Researcher: The target is a polyketide cyclase from Micrococcales, and the sequence may be just one domain of it. The binder is a 76-residue helical minibinder.
Target sequence: MNAENTDSTINTDRTAADSNSAQAEEPGFTIVREFAAPRARVWEAWTNPDVMARWFHPETLVTPRESVSVDLRVGGEYTYTMRIPDTGQEFPTAGKYLHIDEPARLDFTWGSPGDVDNAPRMSVALEEIDADHTRMTFTLIGLPNDSDSDASAYDGWSSAFNELDTELSA
Starting binder sequence: MKLTKEQKELAKVLYFAFPSKSERKAIKEFIKEIVKDKEKYTFEELLEKFLEYSKNYPDLQSKAEALYRYIKKKKQ

In silico complex, binder last:
Amino acid sequence: MNAENTDSTINTDRTAADSNSAQAEEPGFTIVREFAAPRARVWEAWTNPDVMARWFHPETLVTPRESVSVDLRVGGEYTYTMRIPDTGQEFPTAGKYLHIDEPARLDFTWGSPGDVDNAPRMSVALEEIDADHTRMTFTLIGLPNDSDSDASAYDGWSSAFNELDTELSA
Amino acid sequence: MKLTKEQKELAKVLYFAFPSKSERKAIKEFIKEIVKDKEKYTFEELLEKFLEYSKNYPDLQSKAEALYRYIKKKKQ
Repeated sequence: MNAENTDSTINTDRTAADSNSAQAEEPGFTIVREFAAPRARVWEAWTNPDVMARWFHPETLVTPRESVSVDLRVGGEYTYTMRIPDTGQEFPTAGKYLHIDEPARLDFTWGSPGDVDNAPRMSVALEEIDADHTRMTFTLIGLPNDSDSDASAYDGWSSAFNELDTELSA
Repeated sequence: MKLTKEQKELAKVLYFAFPSKSERKAIKEFIKEIVKDKEKYTFEELLEKFLEYSKNYPDLQSKAEALYRYIKKKKQ
């Protein structure tokens, strides 16, 4: 006999507005940032392998451009492999694109090779404020969270977006 | 709960470097435990603690060791 564990996550995320899904939502958070860059530039930073290789990793690692592969279509996959410069220890990452509405919306998973469907889901929504300014709404759902650890995931991604801001200012 | 600058940088490194579901679960538990400690640690010291933690998680251990050794060598 199987017992189903029901996880009640209603009203537990830090920044979520109302959840109106037909089923219990996985834990998640939303970050809203404004960038001094045209919306097409922000879109490029999320979808162009040349740009992704420069910012989509922590400072302590490198992402060789040749490790970045993007098949930008719904059901297409992306991969990139971060490396330690000295030893070559690899940290491969992969995901699958779920929704693409260029240049306004990109949904994709963020996981590992061979496990792209059962990974956290990211949603990037880009709104044009004016020709040179973009509002990005980033949502991440499905990361293993609880109230004590949500701050670390939120703060980690918020810090990564400071690096994105630097990339967009270059 | 408020993370230190070093804890924020650690979280970014770990969530990006260890992207599988089981790895991320282990990382969340580690971060949860380390934020309870009021001691201020350098980034290298936090990675050393992560390396020690990873001994309980064979899937993490080789990557954690590689990160620790790199950071330690970089500080020399």

Researcher: What does the site on the target look like?

Modeller: It is a mostly greasy surface with a charged rim. Target residues Trp110, Trp157, Phe91, Met82, Leu61 and Leu143 offer hydrophobic and aromatic surface, with prolines such as Pro58, Pro85 and Pro144 among them. Target Asp86, Asp146, Asp150 and Asp155 add negative charge. The binder covers this mainly with helices 1, 2 and 4. Every structure and outcome we discuss is computed; none is a laboratory measurement.

Researcher: The first candidate has two swaps: Pro19 to Met, in the loop after helix 1, and Ile71 to Ser, in helix 4. How does it fare?

Modeller: It is inferior by the score, so the current lead stays. In the lead, binder Pro19 packs against target Thr93, Gly111 and Ser112, and binder Ile71 against target Thr60. The model finds no trustworthy placement for the candidate, so its new contacts are unknown. Serine is smaller and more polar than isoleucine, which may cost some packing, but the two swaps can't be separated.

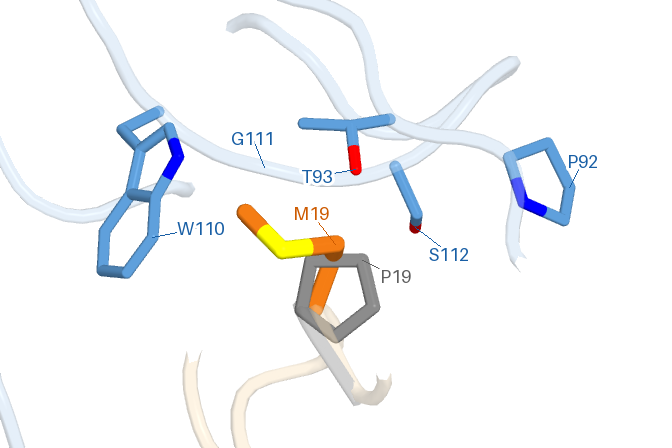
Binder Pro19 to Met, with the old side chain in gray, the new one in orange and target residues Pro92, Thr93, Trp110, Gly111 and Ser112 in blue; the variant is laid onto the earlier design's pose. In every panel, a dashed line is a polar contact in that particular model; the text follows the consensus of the predictions, so the two can differ.

Researcher: Next, Phe16 to Arg in helix 1, together with Tyr70 to Trp in helix 4?

Modeller: The calculation strongly disfavors it, and the lead is unchanged. Binder Phe16 sits among target Phe56, His57, Pro58, Met82, Trp110, Trp157 and Ala160, while binder Tyr70 packs on target Ile84 and Pro85. Once more the candidate has no reliable pose. A likely reason is that arginine brings charge into a largely hydrophobic pocket, though the Trp70 swap may contribute.

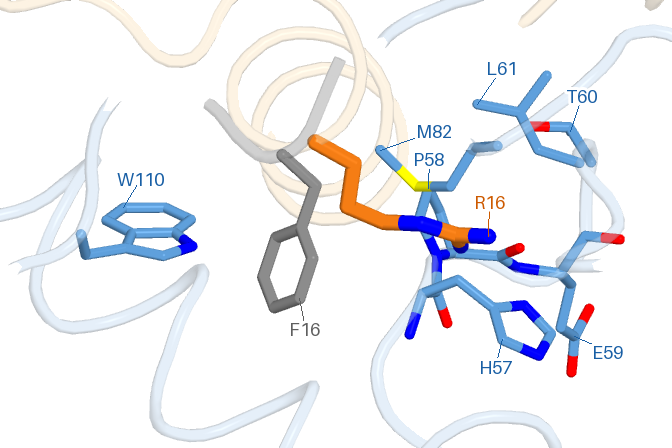
Binder Phe16 to Arg beside target residues His57, Pro58, Met82 and Trp110, laid onto the earlier design's pose.

Researcher: What about Tyr70 to Gln with Lys73 to Arg, both in helix 4?

Modeller: Far inferior by the score; neither swap is kept. Binder Tyr70 gives up its packing on target Ile84 and Pro85, and binder Lys73 starts with a salt bridge to target Asp86. Arginine keeps the positive charge, so the loss of an aromatic ring at 70 is the likelier problem, but no dependable pose confirms it.

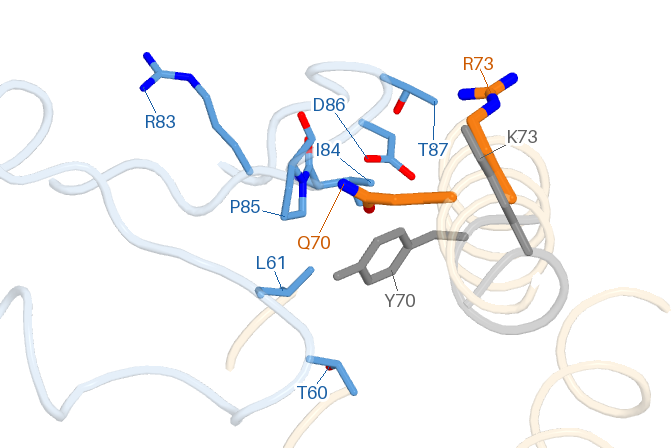
Binder Tyr70 to Gln and Lys73 to Arg near target residues Ile84, Pro85 and Asp86, laid onto the earlier design's pose.

Researcher: Position 16 returns: Phe16 to Val, with Ser20 to Ile in the loop.

Modeller: This candidate is also heavily disfavored by the calculation, and the current lead holds. Valine is hydrophobic but much smaller than phenylalanine, so it probably can't fill the space between target Pro58, Met82 and the two tryptophans. Binder Ser20 only grazes target Ser112 beforehand. The predicted placement is too uncertain to show what either new residue touches.

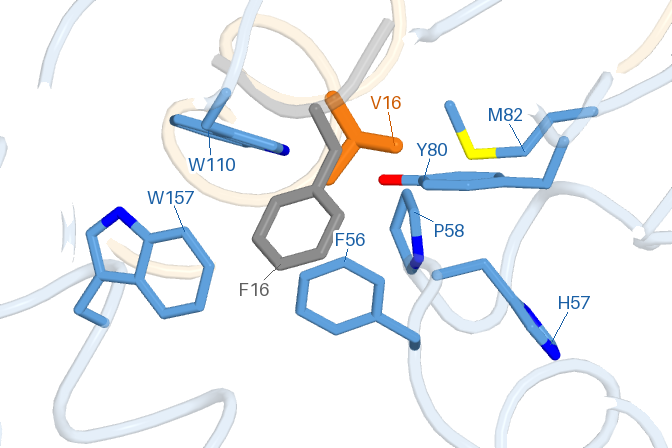
Binder Phe16 to Val near target residues Pro58, Met82, Trp110 and Trp157, laid onto the earlier design's pose.

Researcher: Tyr15 to Trp in helix 1, and Lys63 to Tyr in helix 4?

Modeller: By the score it is far inferior, and the lead does not move. Binder Tyr15 packs on target Ala153, and binder Lys63 on target Phe91. Both replacements are aromatic and could in principle pack there, so the known contacts don't explain the size of the loss, and the candidate's own pose is not reliable.

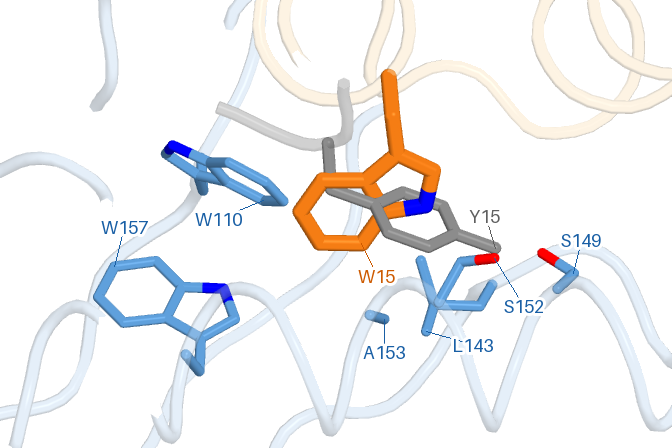
Binder Tyr15 to Trp near target residues Trp110, Leu143, Ser152 and Ala153.

Researcher: Glu9 to Leu in helix 1, with Tyr70 to Lys in helix 4?

Modeller: Strongly disfavored; the lead carries on as it was. Binder Glu9 lies near target Glu163, a like-charge pairing that leucine would remove, yet the candidate still falls far behind. Lysine at 70 lacks the ring that packs on target Ile84 and Pro85, which may outweigh that relief. No firm pose is available to test the idea.

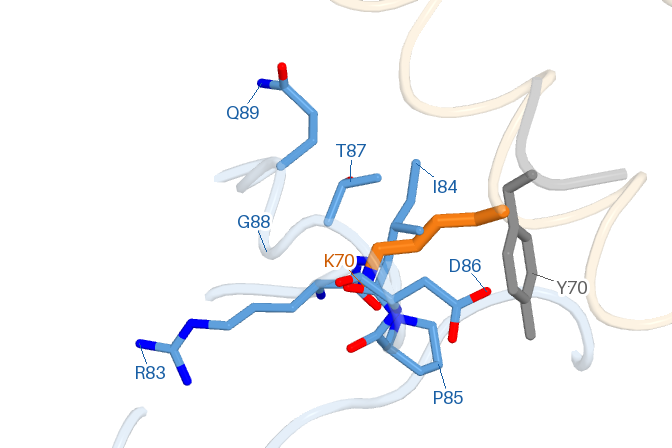
Binder Tyr70 to Lys near target residues Ile84, Pro85, Asp86 and Gln89, laid onto the earlier design's pose.

Researcher: Now Lys8 to Arg in helix 1, and Phe18 to Val in the loop.

Modeller: The score puts it far below the lead, which stays. Binder Lys8 packs on target Asp155, and arginine would keep the positive charge. Binder Phe18 makes only slight contact with target Phe91, and valine is smaller and not aromatic. Neither change accounts for so large a drop, and the pose is unsettled.

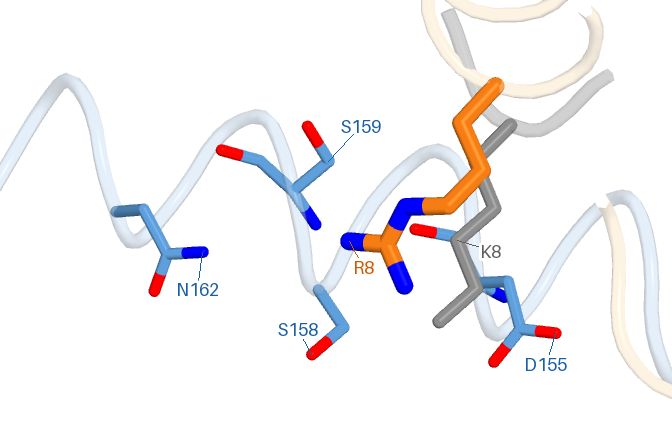
Binder Lys8 to Arg near target residues Asp155, Ser158, Ser159 and Asn162, laid onto the earlier design's pose.

Researcher: Met1 to Asn at the start of the chain, with Lys12 to Gly in helix 1?

Modeller: This one is superior by the score, and both swaps enter the current lead. The contacts don't explain why. Binder Lys12 packs on target Pro58 and Ala160 and pairs with target Glu163; Gly12 gives that up and only brushes target Ser152 and Gly156. Binder residue 1 has marginal contact either way, near target Asp148.

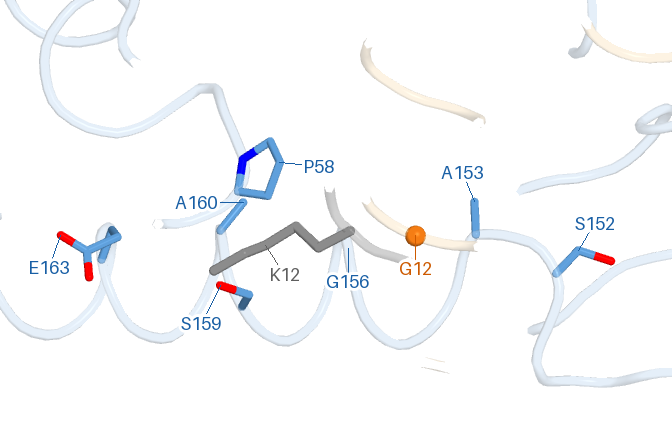
Binder Lys12 to Gly near target residues Pro58, Gly156, Ala160 and Glu163.

Researcher: On that new lead, Ala17 to Val in helix 1 and Arg24 to Leu in helix 2?

Modeller: Far inferior by the score, so both are dropped. Val17 actually adds packing on target Pro58 and Met82 while keeping target Phe91. Leu24 keeps target Leu143 and Pro144 but loses Arg24's packing on target Trp110 and its hydrogen bond to that residue's backbone. Losing that polar contact may be what hurts, though the swaps are tested together.

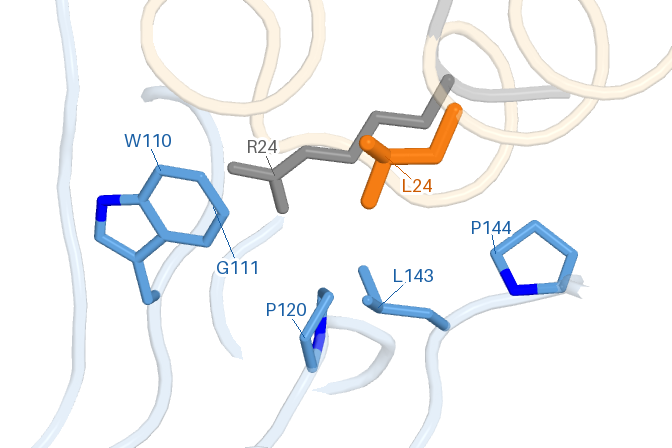
Binder Arg24 to Leu near target residues Trp110, Leu143 and Pro144.

Researcher: Tyr15 to Leu, in helix 1, with Tyr70 to Phe, in helix 4?

Modeller: The calculation disfavors it, less severely than many others, and the lead remains. Phe70 still packs on target Ile84 and Pro85, as Tyr70 does. Leu15 keeps target Ala153 but loses target Leu143, perhaps because it is smaller than tyrosine. That is a plausible cause, not an isolated one.

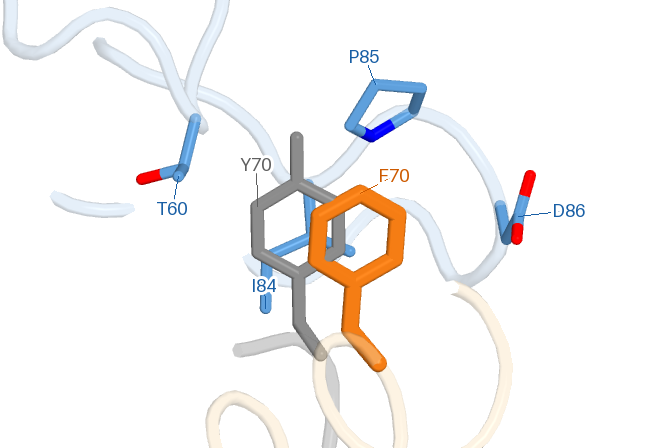
Binder Tyr70 to Phe near target residues Thr60, Ile84, Pro85 and Asp86.

Researcher: Glu9 to Tyr in helix 1, and Arg24 to Tyr in helix 2?

Modeller: Strongly disfavored, with no change to the lead. Binder Glu9 now sits near target Glu59, again like charges. Binder Arg24 hydrogen-bonds to the backbone of target Trp110 and packs on target Trp110, Leu143 and Pro144. Tyrosine lacks arginine's charge and may not replace those contacts, but the model gives no pose to rely on.

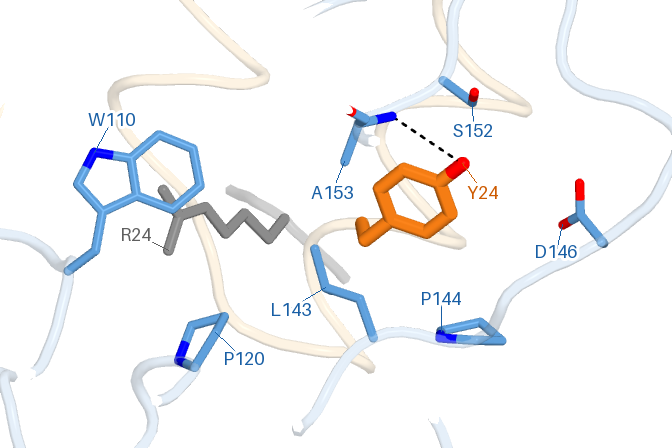
Binder Arg24 to Tyr near target residues Trp110, Pro120, Leu143 and Pro144.

Researcher: Val13 to Tyr and Tyr15 to Trp, both in helix 1?

Modeller: It comes out about level with the lead, so the lead is kept. Tyr13 packs on target Pro58 and Thr60 and hydrogen-bonds to Thr60, where Val13 makes only light contact. Trp15 holds target Leu143 and Ala153 and adds Pro144 and Ser152, with a hydrogen bond to Ser152. The extra contacts bring no predicted gain, and the loss of binder Pro19's contact with target Ser112 may offset them.

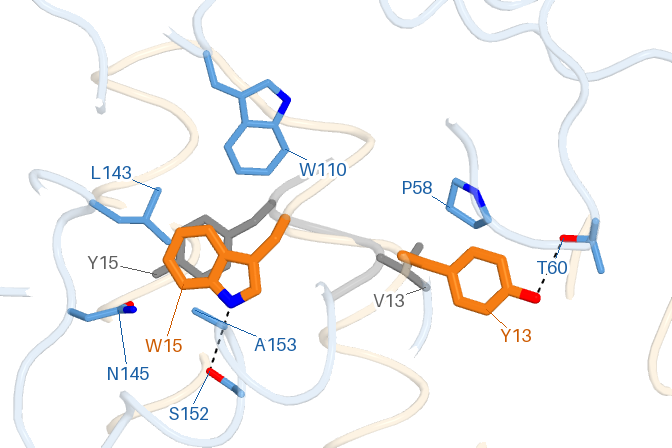
Binder Val13 to Tyr and Tyr15 to Trp near target residues Pro58, Thr60, Leu143, Ser152 and Ala153.

Researcher: Pro19 to Leu in the loop, with Lys63 to Val in helix 4?

Modeller: Far inferior by the score, and neither swap is adopted. Leu19 packs on target Thr93, Trp110 and Gly111 but loses Ser112, while Val63 touches target Gln89 and Phe91. The whole pose shifts, and binder Arg24 loses its hydrogen bond to the backbone of target Trp110. Leucine's bulk may force that shift, though Val63 could share the blame.

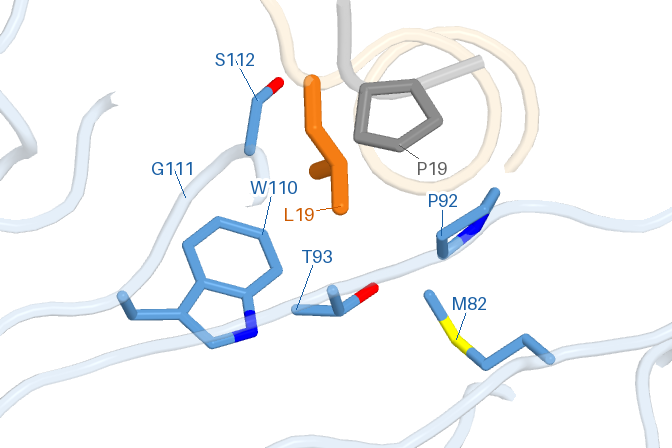
Binder Pro19 to Leu near target residues Thr93, Trp110, Gly111 and Ser112.

Researcher: Then Phe16 to Met in helix 1, together with Pro19 to Ser in the loop.

Modeller: It is favored by the calculation and becomes the current lead. Met16 keeps packing on target Pro58, Trp110, Gly156 and Trp157, though it loses His57 and Met82. Ser19 keeps target Thr93 and Ser112 and gains a hydrogen bond to the backbone of target Pro92. That small polar side chain may suit the spot, but the pair is not separated.

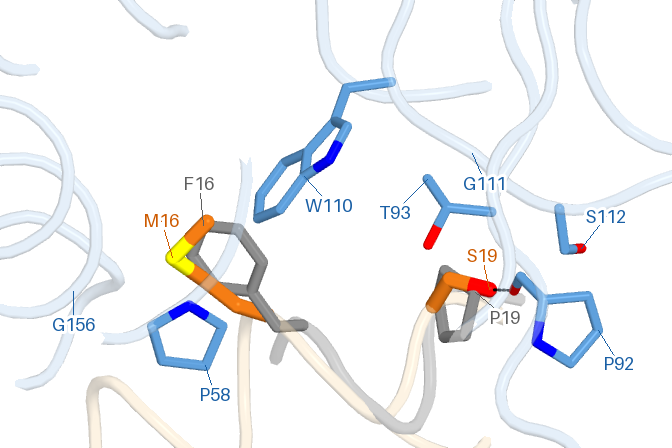
Binder Phe16 to Met and Pro19 to Ser near target residues Pro58, Pro92, Thr93, Trp110 and Ser112.

Researcher: And Lys63 to Gly with Lys75 to Asn, both in helix 4?

Modeller: Superior by the score, so both are carried forward. Binder Lys63 packs on target Gln89 and Phe91, and Gly63 scarcely touches them. Binder residue 75 has no steady target contact before or after. The contacts therefore leave the improvement unexplained.

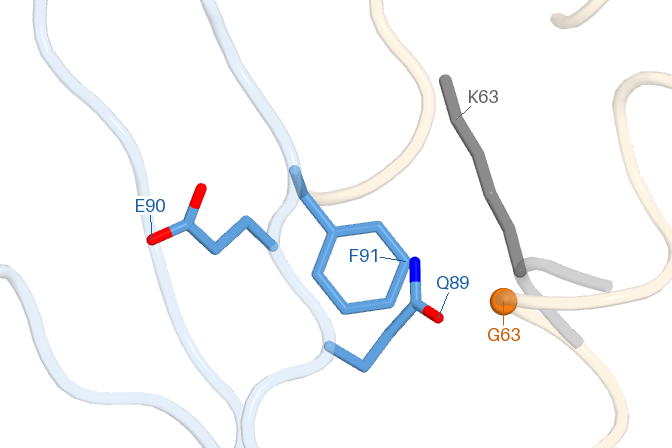
Binder Lys63 to Gly near target residues Gln89, Glu90 and Phe91.

Researcher: Where does that leave the design?

Modeller: This last lead is the overall best, far superior to the starting design by the score, with a confident predicted interface. It carries Met1 to Asn, Lys12 to Gly, Phe16 to Met, Pro19 to Ser, Lys63 to Gly and Lys75 to Asn.
Final binder sequence: NKLTKEQKELAGVLYMAFSSKSERKAIKEFIKEIVKDKEKYTFEELLEKFLEYSKNYPDLQSGAEALYRYIKKKNQ

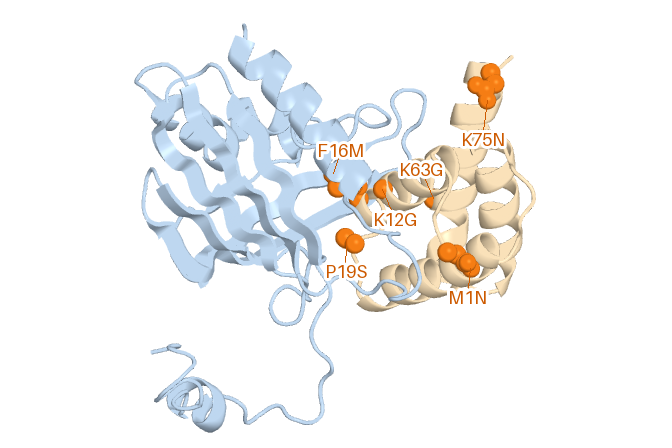
The whole final complex, with the target in pale blue, the binder in pale orange and the side chains that differ from the start as orange spheres.

Researcher: So what does this target want from a binder?

Modeller: The predictions favor a long, uncharged hydrophobic side chain at binder position 16, against target Pro58, Trp110 and Trp157. Methionine serves in the best design, while candidates with arginine or valine there fall far behind. At 19, serine appears in the best design, and candidates with methionine or leucine lose ground. At 24, arginine is worth keeping for target Trp110's backbone; leucine and tyrosine both accompany large losses. At 70, tyrosine on target Ile84 and Pro85 looks best: glutamine, lysine and tryptophan all come with large losses, phenylalanine with a smaller one. At 15, an aromatic residue seems suitable, but tryptophan's results depend on its partner swap.

Researcher: And the charged rim?

Modeller: In the final model, binder Lys8 pairs with target Asp150, so positive charge fits there. More contact is not always better, though: glycine at 12 and 63 sits in favored candidates despite touching less. Nearly every swap is tested in a pair, so these are leanings, not proven rules, and whether the design really binds is unknown.